# Shaping an antibody Fv against a clostridial nucleotidyltransferase domain-containing protein

The target, a nucleotidyltransferase domain-containing protein from Clostridia (possibly one domain of it): MSLNNLDLNDSQRKALYQLKKRINNKYSIVETLVFGSVARNEAEIGSDLDVLVLTNKGMSHKEKHEIYALVTEVNLEYNTNLSVLIVDKVGWESGLYSVLPIKDEIKRDGVRF

The starting antibody Fv: VH: QVQLVQSGAEVKKPGASVKVSCKASGYTFTSYEIHWVRQAPGQGLEYMGWIRPYNGDTNYAQKFQGRVTMTRDTSISTVYMEVRRLRSDDTAVYYCATPEGDTDVWGQGTLVTVSS VL: DIVMTQSPSSLSASVGDRVTITCRASQNINNELHWYQHEPGKAPKLLIYAASLLAGGVTSRFSGSGSGTDFTLTISTLQPEDFATYYCLQGFSQIYTFGGGTKVDIK

Structure prediction before any mutation:
């Protein structure tokens, strides 16, 4: 499954690429995935474009805030509604998220990019 | 307007070092990686490595590991690329580039000639 | 190291022809493939990024397709200014690699 299989416009595809690049300039990323209604091809007009950002190491509140600021910048530049969930590799595999329903959803439906 | 301006051409002897500068303007310097690429006469493009201006992290292609050092000075929005122990086959045009926006911006190139 | 095999290494074509250039990665690189145009004496120019996204300021005669290991750059109607060498670049691994290039000569 690739982004080509999702119903995304050019602005959304550019926004996803730009977000990944800008985060990667500051932090080590393990993976980025689209999830939620867009990944299931069930999105409606105005739906968020949900993105998991999986990082190599845990992030402070300040570091996450910097990523949220990047998301805001990209959304303004490309007129998109990206929404991010930021989780480190340990938290995803064996921490809090390892037992939450959202992990099962993303494993089932998530689209890497 | 986004620009990358590189230092001027250099002529070096084998065994010497060269340090090329790349000054960025027109965008937030710490927001994007700076990549270095070279092209020897009659050859294709060759990727050398990258630097993250935000924190100074670098990574070099295996061929250049141990001979190339990249640094940055955020106070003047400038990156530097140094090649040590120059050989005649290091003669090339060296480019810096940054992927700003939905395109990228390249420096004008710096010719480094290595000859005895 | 991810090896990028680009073909053909050169071609000759007439103005108005449809030109297709391919690039094959030695492993899956998702959509992290970029296409560049390079003229001697100038810096390389980004044409297509992330396999299929047209770079800003680039004519829509250029298009890209593919994912995984096999990628294609297409010039729909070759123009005199398209005489150049074209390179693919993978941006998937920590260290990027260029393909060997395709020289397009206009006849």
């Amino acid at each position: 499954m690739s982004l080509n299989n999702l119903d995304l416009n050019d602005s959304q595809r550019k926004a996803l690429y730009q977000l990944k690049k800008r985060i990667n300039n500051k932090y080590s990323i393990v993976e980025t995935l689209v999830f939620g209604s867009v990944a299931r091809n069930e999105a409606e007009i105005g739906s968020d474009l949900d993105v998991l950002v999986l990082t190599n190491k845990g992030m402070s509140h300040k570091e996450k805030h910097e990523i949220y600021a990047l998301v805001t910048e990209v959304n303004l530049e490309y007129n998109t509604n990206l929404s991010v969930l930021i989780v480190d590799k340990v938290g995803w595999e064996s921490g809090l998220y390892s037992v939450l329903p959202i992990k099962d959803e993303i494993k089932r439906d998530g689209v890497r990019f | 307007q986004v620009q990358l301006v590189q230092s001027g051409a250099e002529v070096k002897k084998p065994g010497a070092s060269v340090k090329v500068s790349c000054k960025a303007s027109g965008y937030t310097f710490t927001s994007y990686e700076i990549h270095w690429v070279r092209q020897a006469p009659g050859q294709g493009l060759e990727y050398m490595g990258w630097i993250r201006p935000y924190n100074g992290d670098t990574n070099y292609a295996q061929k250049f590991q141990g001979r190339v050092t990249m640094t940055r000075d955020t106070s003047i929005s400038t990156v530097y690329m140094e090649v040590r122990r120059l050989r005649s086959d290091d003669t090339a045009v060296y480019y810096c580039a940054t992927p700003e926006g939905d395109t990228d911006v390249w420096g004008q190139g710096t010719l480094v000639t290595v000859s005895s | 190291d991810i090896v990028m095999t680009q073909s053909p290494s050169s071609l000759s074509a007439s103005v108005g022809d449809r030109v297709t250039i391919t690039c094959r990665a030695s492993q899956n690189i998702n959509n992290e493939l970029h296409w560049y145009q390079h003229e001697p004496g100038k810096a390389p120019k980004l044409l297509i990024y992330a396999a299929s996204l047209l770079a800003g300021g680039v004519t829509s005669r250029f298009s890209g397709s593919g994912s995984g290991t096999d990628f294609t750059l297409t010039i729909s109607t070759l123009q005199p200014e398209d005489f150049a060498t074209y390179y693919c670049l993978q941006g998937f691994s920590q260290i990027y690699t260029f393909g060997g290039g395709t020289k397009v000569d206009i006849k």

The site is mostly helical, with lysines and arginines set among residues such as Tyr17, Gln18 and Asn25, and extends into loops that include Tyr27 and Ser28. Target residues carry no prefix, while H: and L: mark the binder's heavy and light chains. Numbering runs sequentially along each chain rather than following an antibody scheme.

All structures and outcomes here are a model's predictions, plausible but untested by experiment.

## Step 1. H:glutamate 100 to proline

The H:glutamate 100 to proline variant is predicted to bind the target far better than the starting design. The start has no reliable placement on the target, whereas the variant docks with the backbone of H:Pro100, in CDR-H3, hydrogen-bonded to Tyr17. Proline restricts backbone motion and may hold the loop in a suitable shape. This becomes the running best.

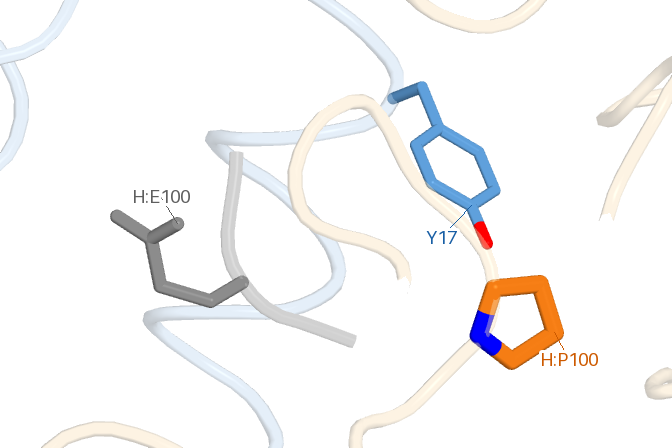
H:glutamate 100 to proline beside Tyr17, with the old side chain overlaid in gray, the new one in orange and the target in blue. Throughout, dashed lines are the polar contacts of just the one model drawn; some don't hold up in repeat predictions, and the text doesn't count them.

## Step 2. L:leucine 53 to phenylalanine

With L:leucine 53 to phenylalanine, affinity is expected to increase. This CDR-L2 residue still rests against Arg13 and Lys14, and the broader ring also reaches Tyr17, which may explain the gain. The binder shifts, and H:Glu33 and H:Arg52 replace H:Thr30 and H:Ser31 in bonding to Asn25. The swap is kept.

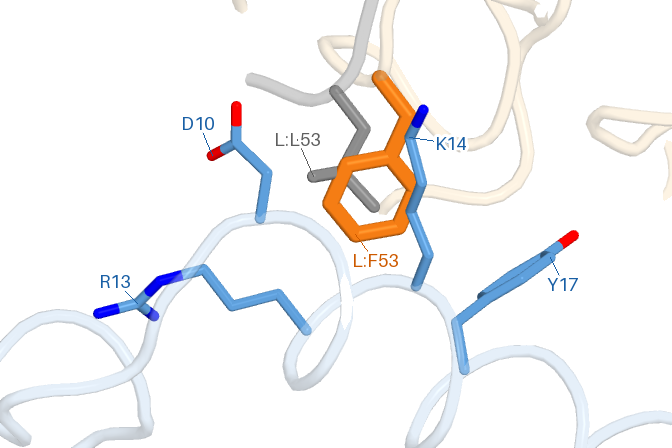
L:leucine 53 to phenylalanine, with Asp10, Arg13, Lys14 and Tyr17.

## Step 3. H:tyrosine 32 to glutamate

There is reason to expect that H:tyrosine 32 to glutamate makes binding much weaker. The CDR-H1 tyrosine hydrogen-bonds to Glu77, and a carboxylate would plausibly repel that partner. No dependable binding position emerges, and the swap is dropped.

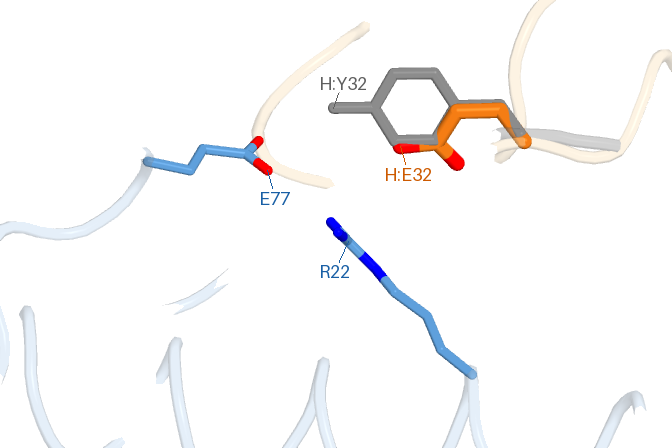
H:tyrosine 32 to glutamate, overlaid near Arg22 and Glu77.

## Step 4. H:tyrosine 54 to phenylalanine

The H:tyrosine 54 to phenylalanine variant is predicted to bind worse. Either ring in CDR-H2 lies against Lys26, so the direct contact does not explain the decline. Elsewhere, H:Glu33 and H:Arg52 lose their bonds to Asn25 while H:Ser31 gains one. Tyrosine stays.

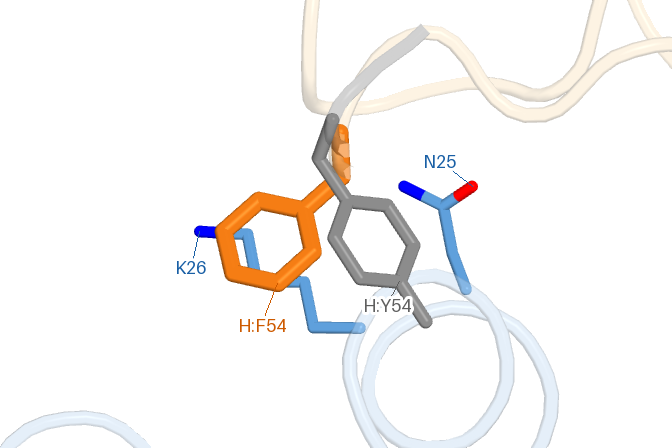
H:tyrosine 54 to phenylalanine, with Asn25 and Lys26.

## Step 5. L:alanine 50 to methionine

With L:alanine 50 to methionine, predicted affinity falls sharply. Both side chains meet Tyr17 from CDR-L2, but methionine probably needs more room than is available. The binder moves, its bonds to Asn25 rearrange, and H:Asp102 loses its packing against Lys14. Alanine stays.

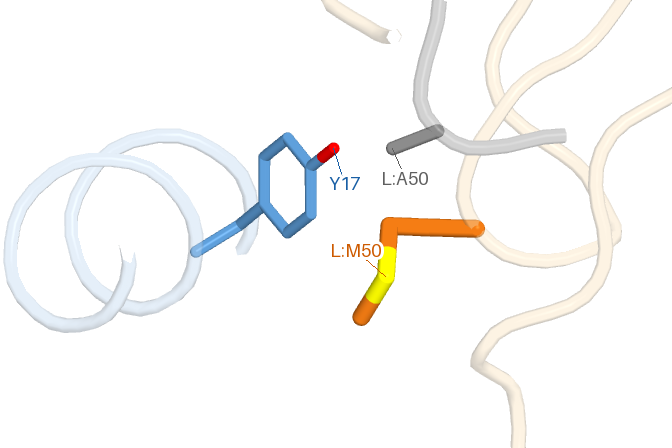
L:alanine 50 to methionine beside Tyr17.

## Step 6. H:aspartate 102 to tyrosine

We can expect H:aspartate 102 to tyrosine to weaken binding greatly. The CDR-H3 aspartate forms a salt bridge with Lys14 and nestles against it and Tyr78. Tyrosine removes the charge and adds bulk, either of which could be why the variant cannot be placed reliably. The running best is unchanged.

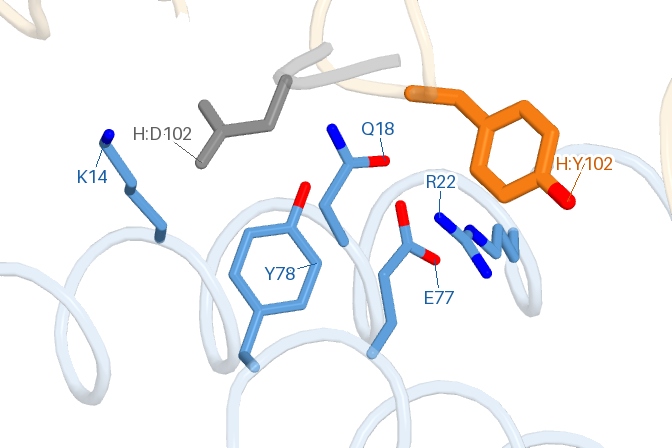
H:aspartate 102 to tyrosine, overlaid near Lys14, Arg22 and Tyr78.

## Step 7. H:tyrosine 32 to tryptophan

The H:tyrosine 32 to tryptophan variant is modelled as binding worse. The hydrogen bond to Glu77 disappears, and the larger ring only grazes Arg22 and Asn25, apparently a poor exchange despite new backbone bonds to Asn25 nearby. The swap is set aside.

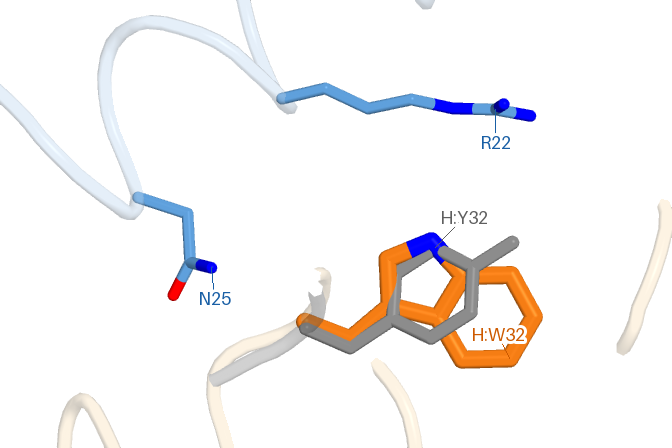
H:tyrosine 32 to tryptophan, with Arg22 and Asn25.

## Step 8. H:aspartate 102 to tryptophan

With H:aspartate 102 to tryptophan, affinity is expected to drop steeply. As with tyrosine, a bulky neutral ring cannot supply the salt bridge to Lys14, and the model finds no convincing arrangement. Aspartate stays.

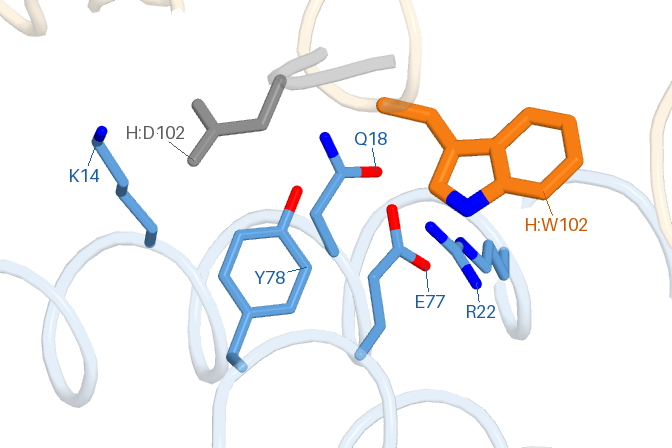
H:aspartate 102 to tryptophan, overlaid near Lys14, Arg22 and Tyr78.

## Step 9. H:tyrosine 32 to phenylalanine and H:proline 100 to arginine

There is reason to expect that H:tyrosine 32 to phenylalanine, together with H:proline 100 to arginine, makes binding much weaker. H:Phe32 has no hydroxyl to offer Glu77 and merely brushes Arg22 and Asn25. The proline's backbone bond, to Gln18 at this stage, is lost, and H:Arg100 finds no lasting partner. H:Asp102 also parts from Lys14. Neither swap can be blamed alone, and both are dropped.

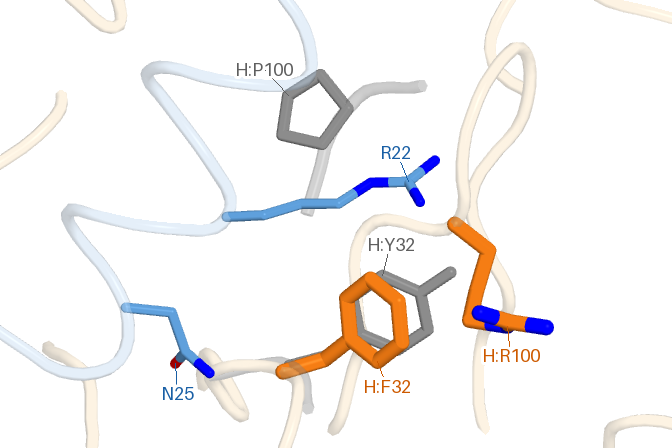
H:tyrosine 32 to phenylalanine and H:proline 100 to arginine, with Arg22 and Asn25.

## Step 10. H:aspartate 102 to phenylalanine

The H:aspartate 102 to phenylalanine variant is predicted to bind worse. The binder repositions, and the ring settles against Gln18 and Lys21 in place of Lys14 and Tyr78. All three aromatics fall short here, suggesting that extra surface does not repay the lost salt bridge. Aspartate stays.

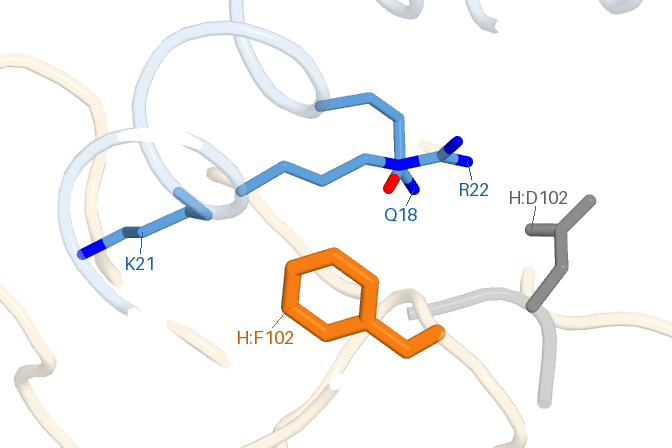
H:aspartate 102 to phenylalanine, with Gln18, Lys21 and Arg22.

## Step 11. H:glutamate 33 to methionine

With H:glutamate 33 to methionine, predicted affinity rises. The CDR-H1 glutamate hydrogen-bonds to Asn25; methionine does so through its backbone and also lays its flexible side chain against Asn24 and Asn25, perhaps giving a closer fit.

The binder shifts, with H:Ser31 now bonding to Asn25 and H:Arg52 to Asn24. H:Asp102 leaves Lys14 and pairs with Arg22. This is the new running best.

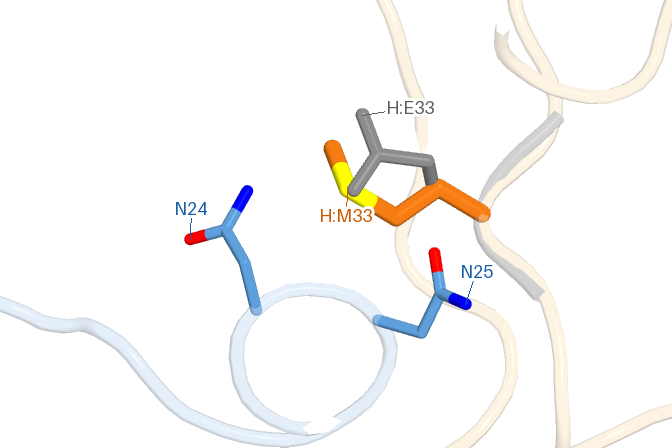
H:glutamate 33 to methionine, with Asn24 and Asn25.

## Step 12. H:glycine 101 to tryptophan and H:aspartate 102 to threonine

We can expect H:glycine 101 to tryptophan plus H:aspartate 102 to threonine to make binding far weaker. Where glycine skims Tyr17 and Gln18, tryptophan presses against Tyr17, Lys21, Arg22 and Asn25 and bonds to Gln18 through its backbone. However, threonine gives up the Arg22 salt bridge and holds no stable contact, and H:Pro100 loses its bond to Tyr17. Crowding, lost charge or both could be responsible. Neither swap is kept.

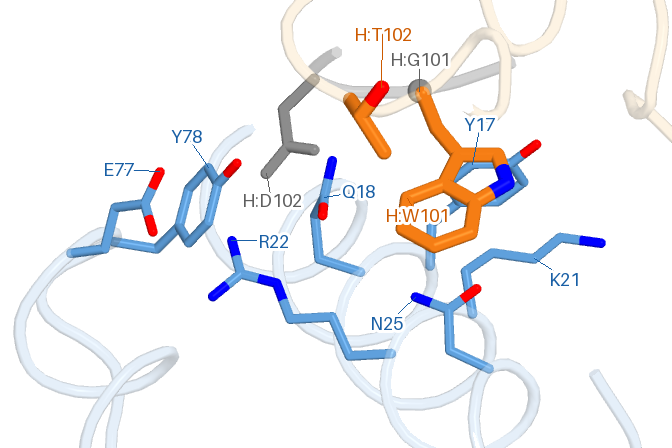
H:glycine 101 to tryptophan and H:aspartate 102 to threonine, with Tyr17, Gln18, Lys21, Arg22 and Asn25.

## Step 13. H:tyrosine 32 to lysine

The H:tyrosine 32 to lysine variant is predicted to bind about as well as the running best. By now the tyrosine no longer bonds to Glu77, and either residue only grazes Asn25. The position may have become more tolerant as the binder moved. The swap is not carried forward.

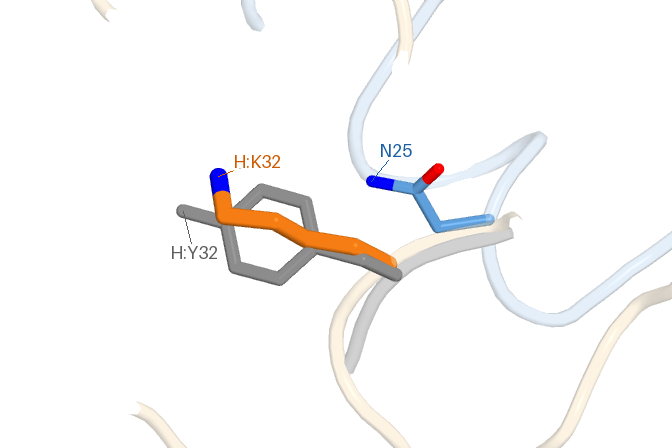
H:tyrosine 32 to lysine beside Asn25.

## Step 14. H:tyrosine 54 to asparagine

With H:tyrosine 54 to asparagine, affinity is expected to stay roughly level. Tyrosine now lies against Lys26 and Tyr27 and hydrogen-bonds to Tyr27 and Glu66. Asparagine keeps the Lys26 contact and bonds to that residue's backbone. Alongside step 4, this hints that a polar group matters more than a ring, although the binder sits differently in the two tests. Tyrosine stays.

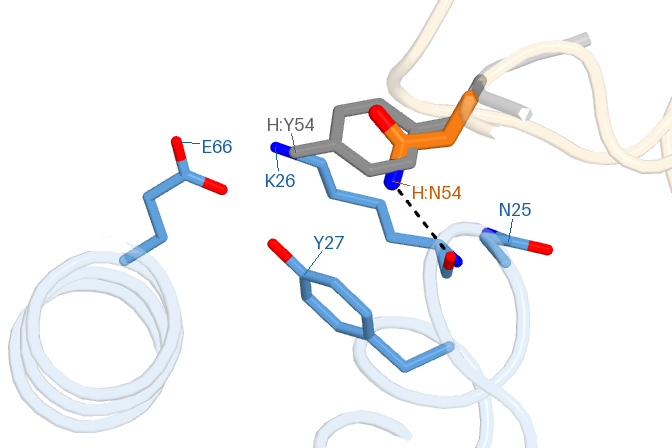
H:tyrosine 54 to asparagine, with Lys26, Tyr27 and Glu66.

## Step 15. H:asparagine 55 to glutamine

There is reason to expect that H:asparagine 55 to glutamine leaves binding about the same. The CDR-H2 asparagine hardly reaches Lys26, while the longer glutamine meets Tyr27 and bonds to the Ser28 backbone. Losses seem to offset this: H:Tyr54 gives up its bonds to Tyr27 and Glu66, and L:Glu32 its salt bridge to Lys20. The running best stands.

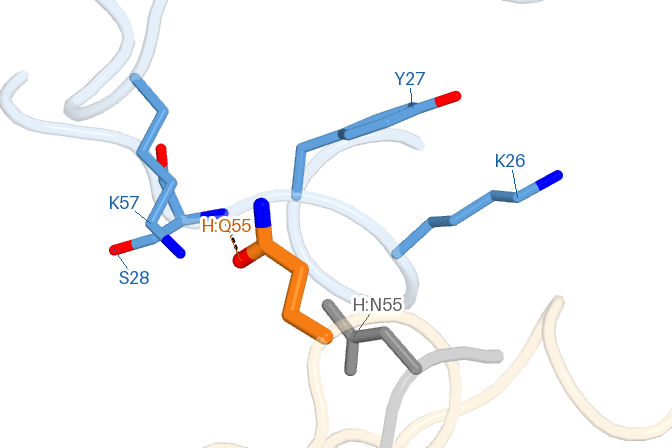
H:asparagine 55 to glutamine, with Lys26, Tyr27 and Ser28.

## Step 16. H:threonine 103 to leucine and L:glutamate 32 to aspartate

The variant combining H:threonine 103 to leucine and L:glutamate 32 to aspartate is predicted to bind better. Neither threonine nor leucine engages the target steadily from CDR-H3. In CDR-L1, glutamate forms salt bridges with Lys20 and Lys21, the shorter aspartate with Lys21 alone. H:Met33 slips off Asn24, but H:Gly101 gains a backbone bond to Gln18, and H:Asp102 no longer sits near the like-charged Glu77. The benefit may be indirect and cannot be assigned to either swap. Both are kept.

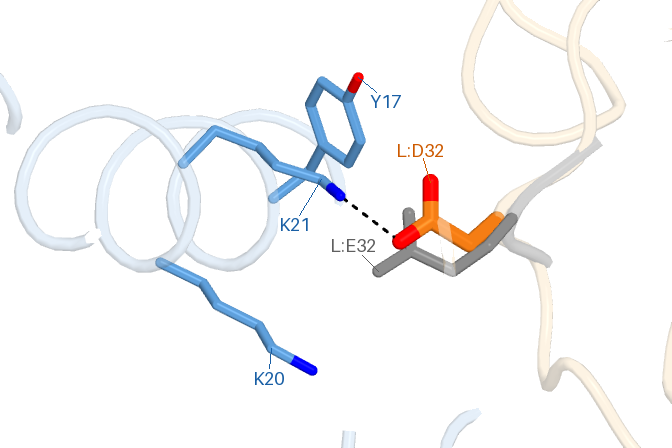
L:glutamate 32 to aspartate, with Tyr17, Lys20 and Lys21.

## What this target wants from a binder

The best design overall carries H:Met33, H:Pro100, H:Leu103, L:Asp32 and L:Phe53. Its interface is confidently modelled, and it is predicted to bind far better than the start.

Its sequence: VH: QVQLVQSGAEVKKPGASVKVSCKASGYTFTSYMIHWVRQAPGQGLEYMGWIRPYNGDTNYAQKFQGRVTMTRDTSISTVYMEVRRLRSDDTAVYYCATPPGDLDVWGQGTLVTVSS VL: DIVMTQSPSSLSASVGDRVTITCRASQNINNDLHWYQHEPGKAPKLLIYAASFLAGGVTSRFSGSGSGTDFTLTISTLQPEDFATYYCLQGFSQIYTFGGGTKVDIK

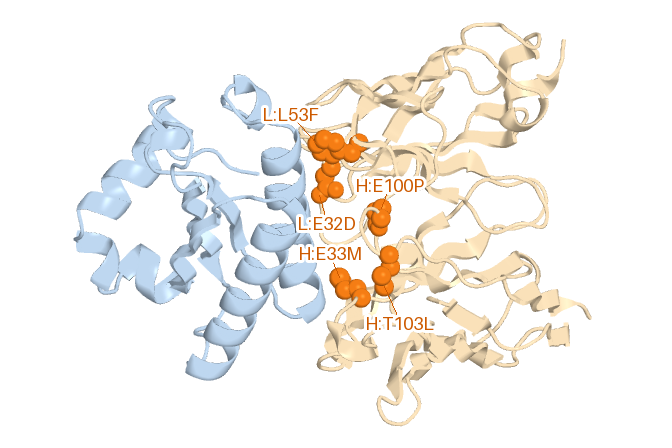
The final complex, with the target pale blue, the binder pale orange and side chains that differ from the start as orange spheres.

The predictions favor a close fit around Tyr17, built from L:His34, L:Tyr49, a small L:Ala50 and the backbone of H:Pro100, with an aromatic L:Phe53 covering Asp10, Arg13 and Lys14. They favor acids opposite the basic residues: L:Asp32 at Lys21, which L:Gly91 and L:Tyr96 also hydrogen-bond, and H:Asp102 at Arg22. From Asn24 to Tyr27, they favor flexible packing by H:Met33 and hydrogen bonds from the H:Ser31 backbone, H:Arg52 and a polar side chain such as H:Tyr54.

The swaps to avoid are those that add bulk at L:Ala50, replace H:Asp102 with an aromatic or remove the hydroxyl of H:Tyr54. Glutamate and tryptophan are also disfavored in place of H:Tyr32, at least while it bonds to Glu77. H:Pro100 and H:Gly101 are probably best left alone, though their replacements are tested only alongside other swaps.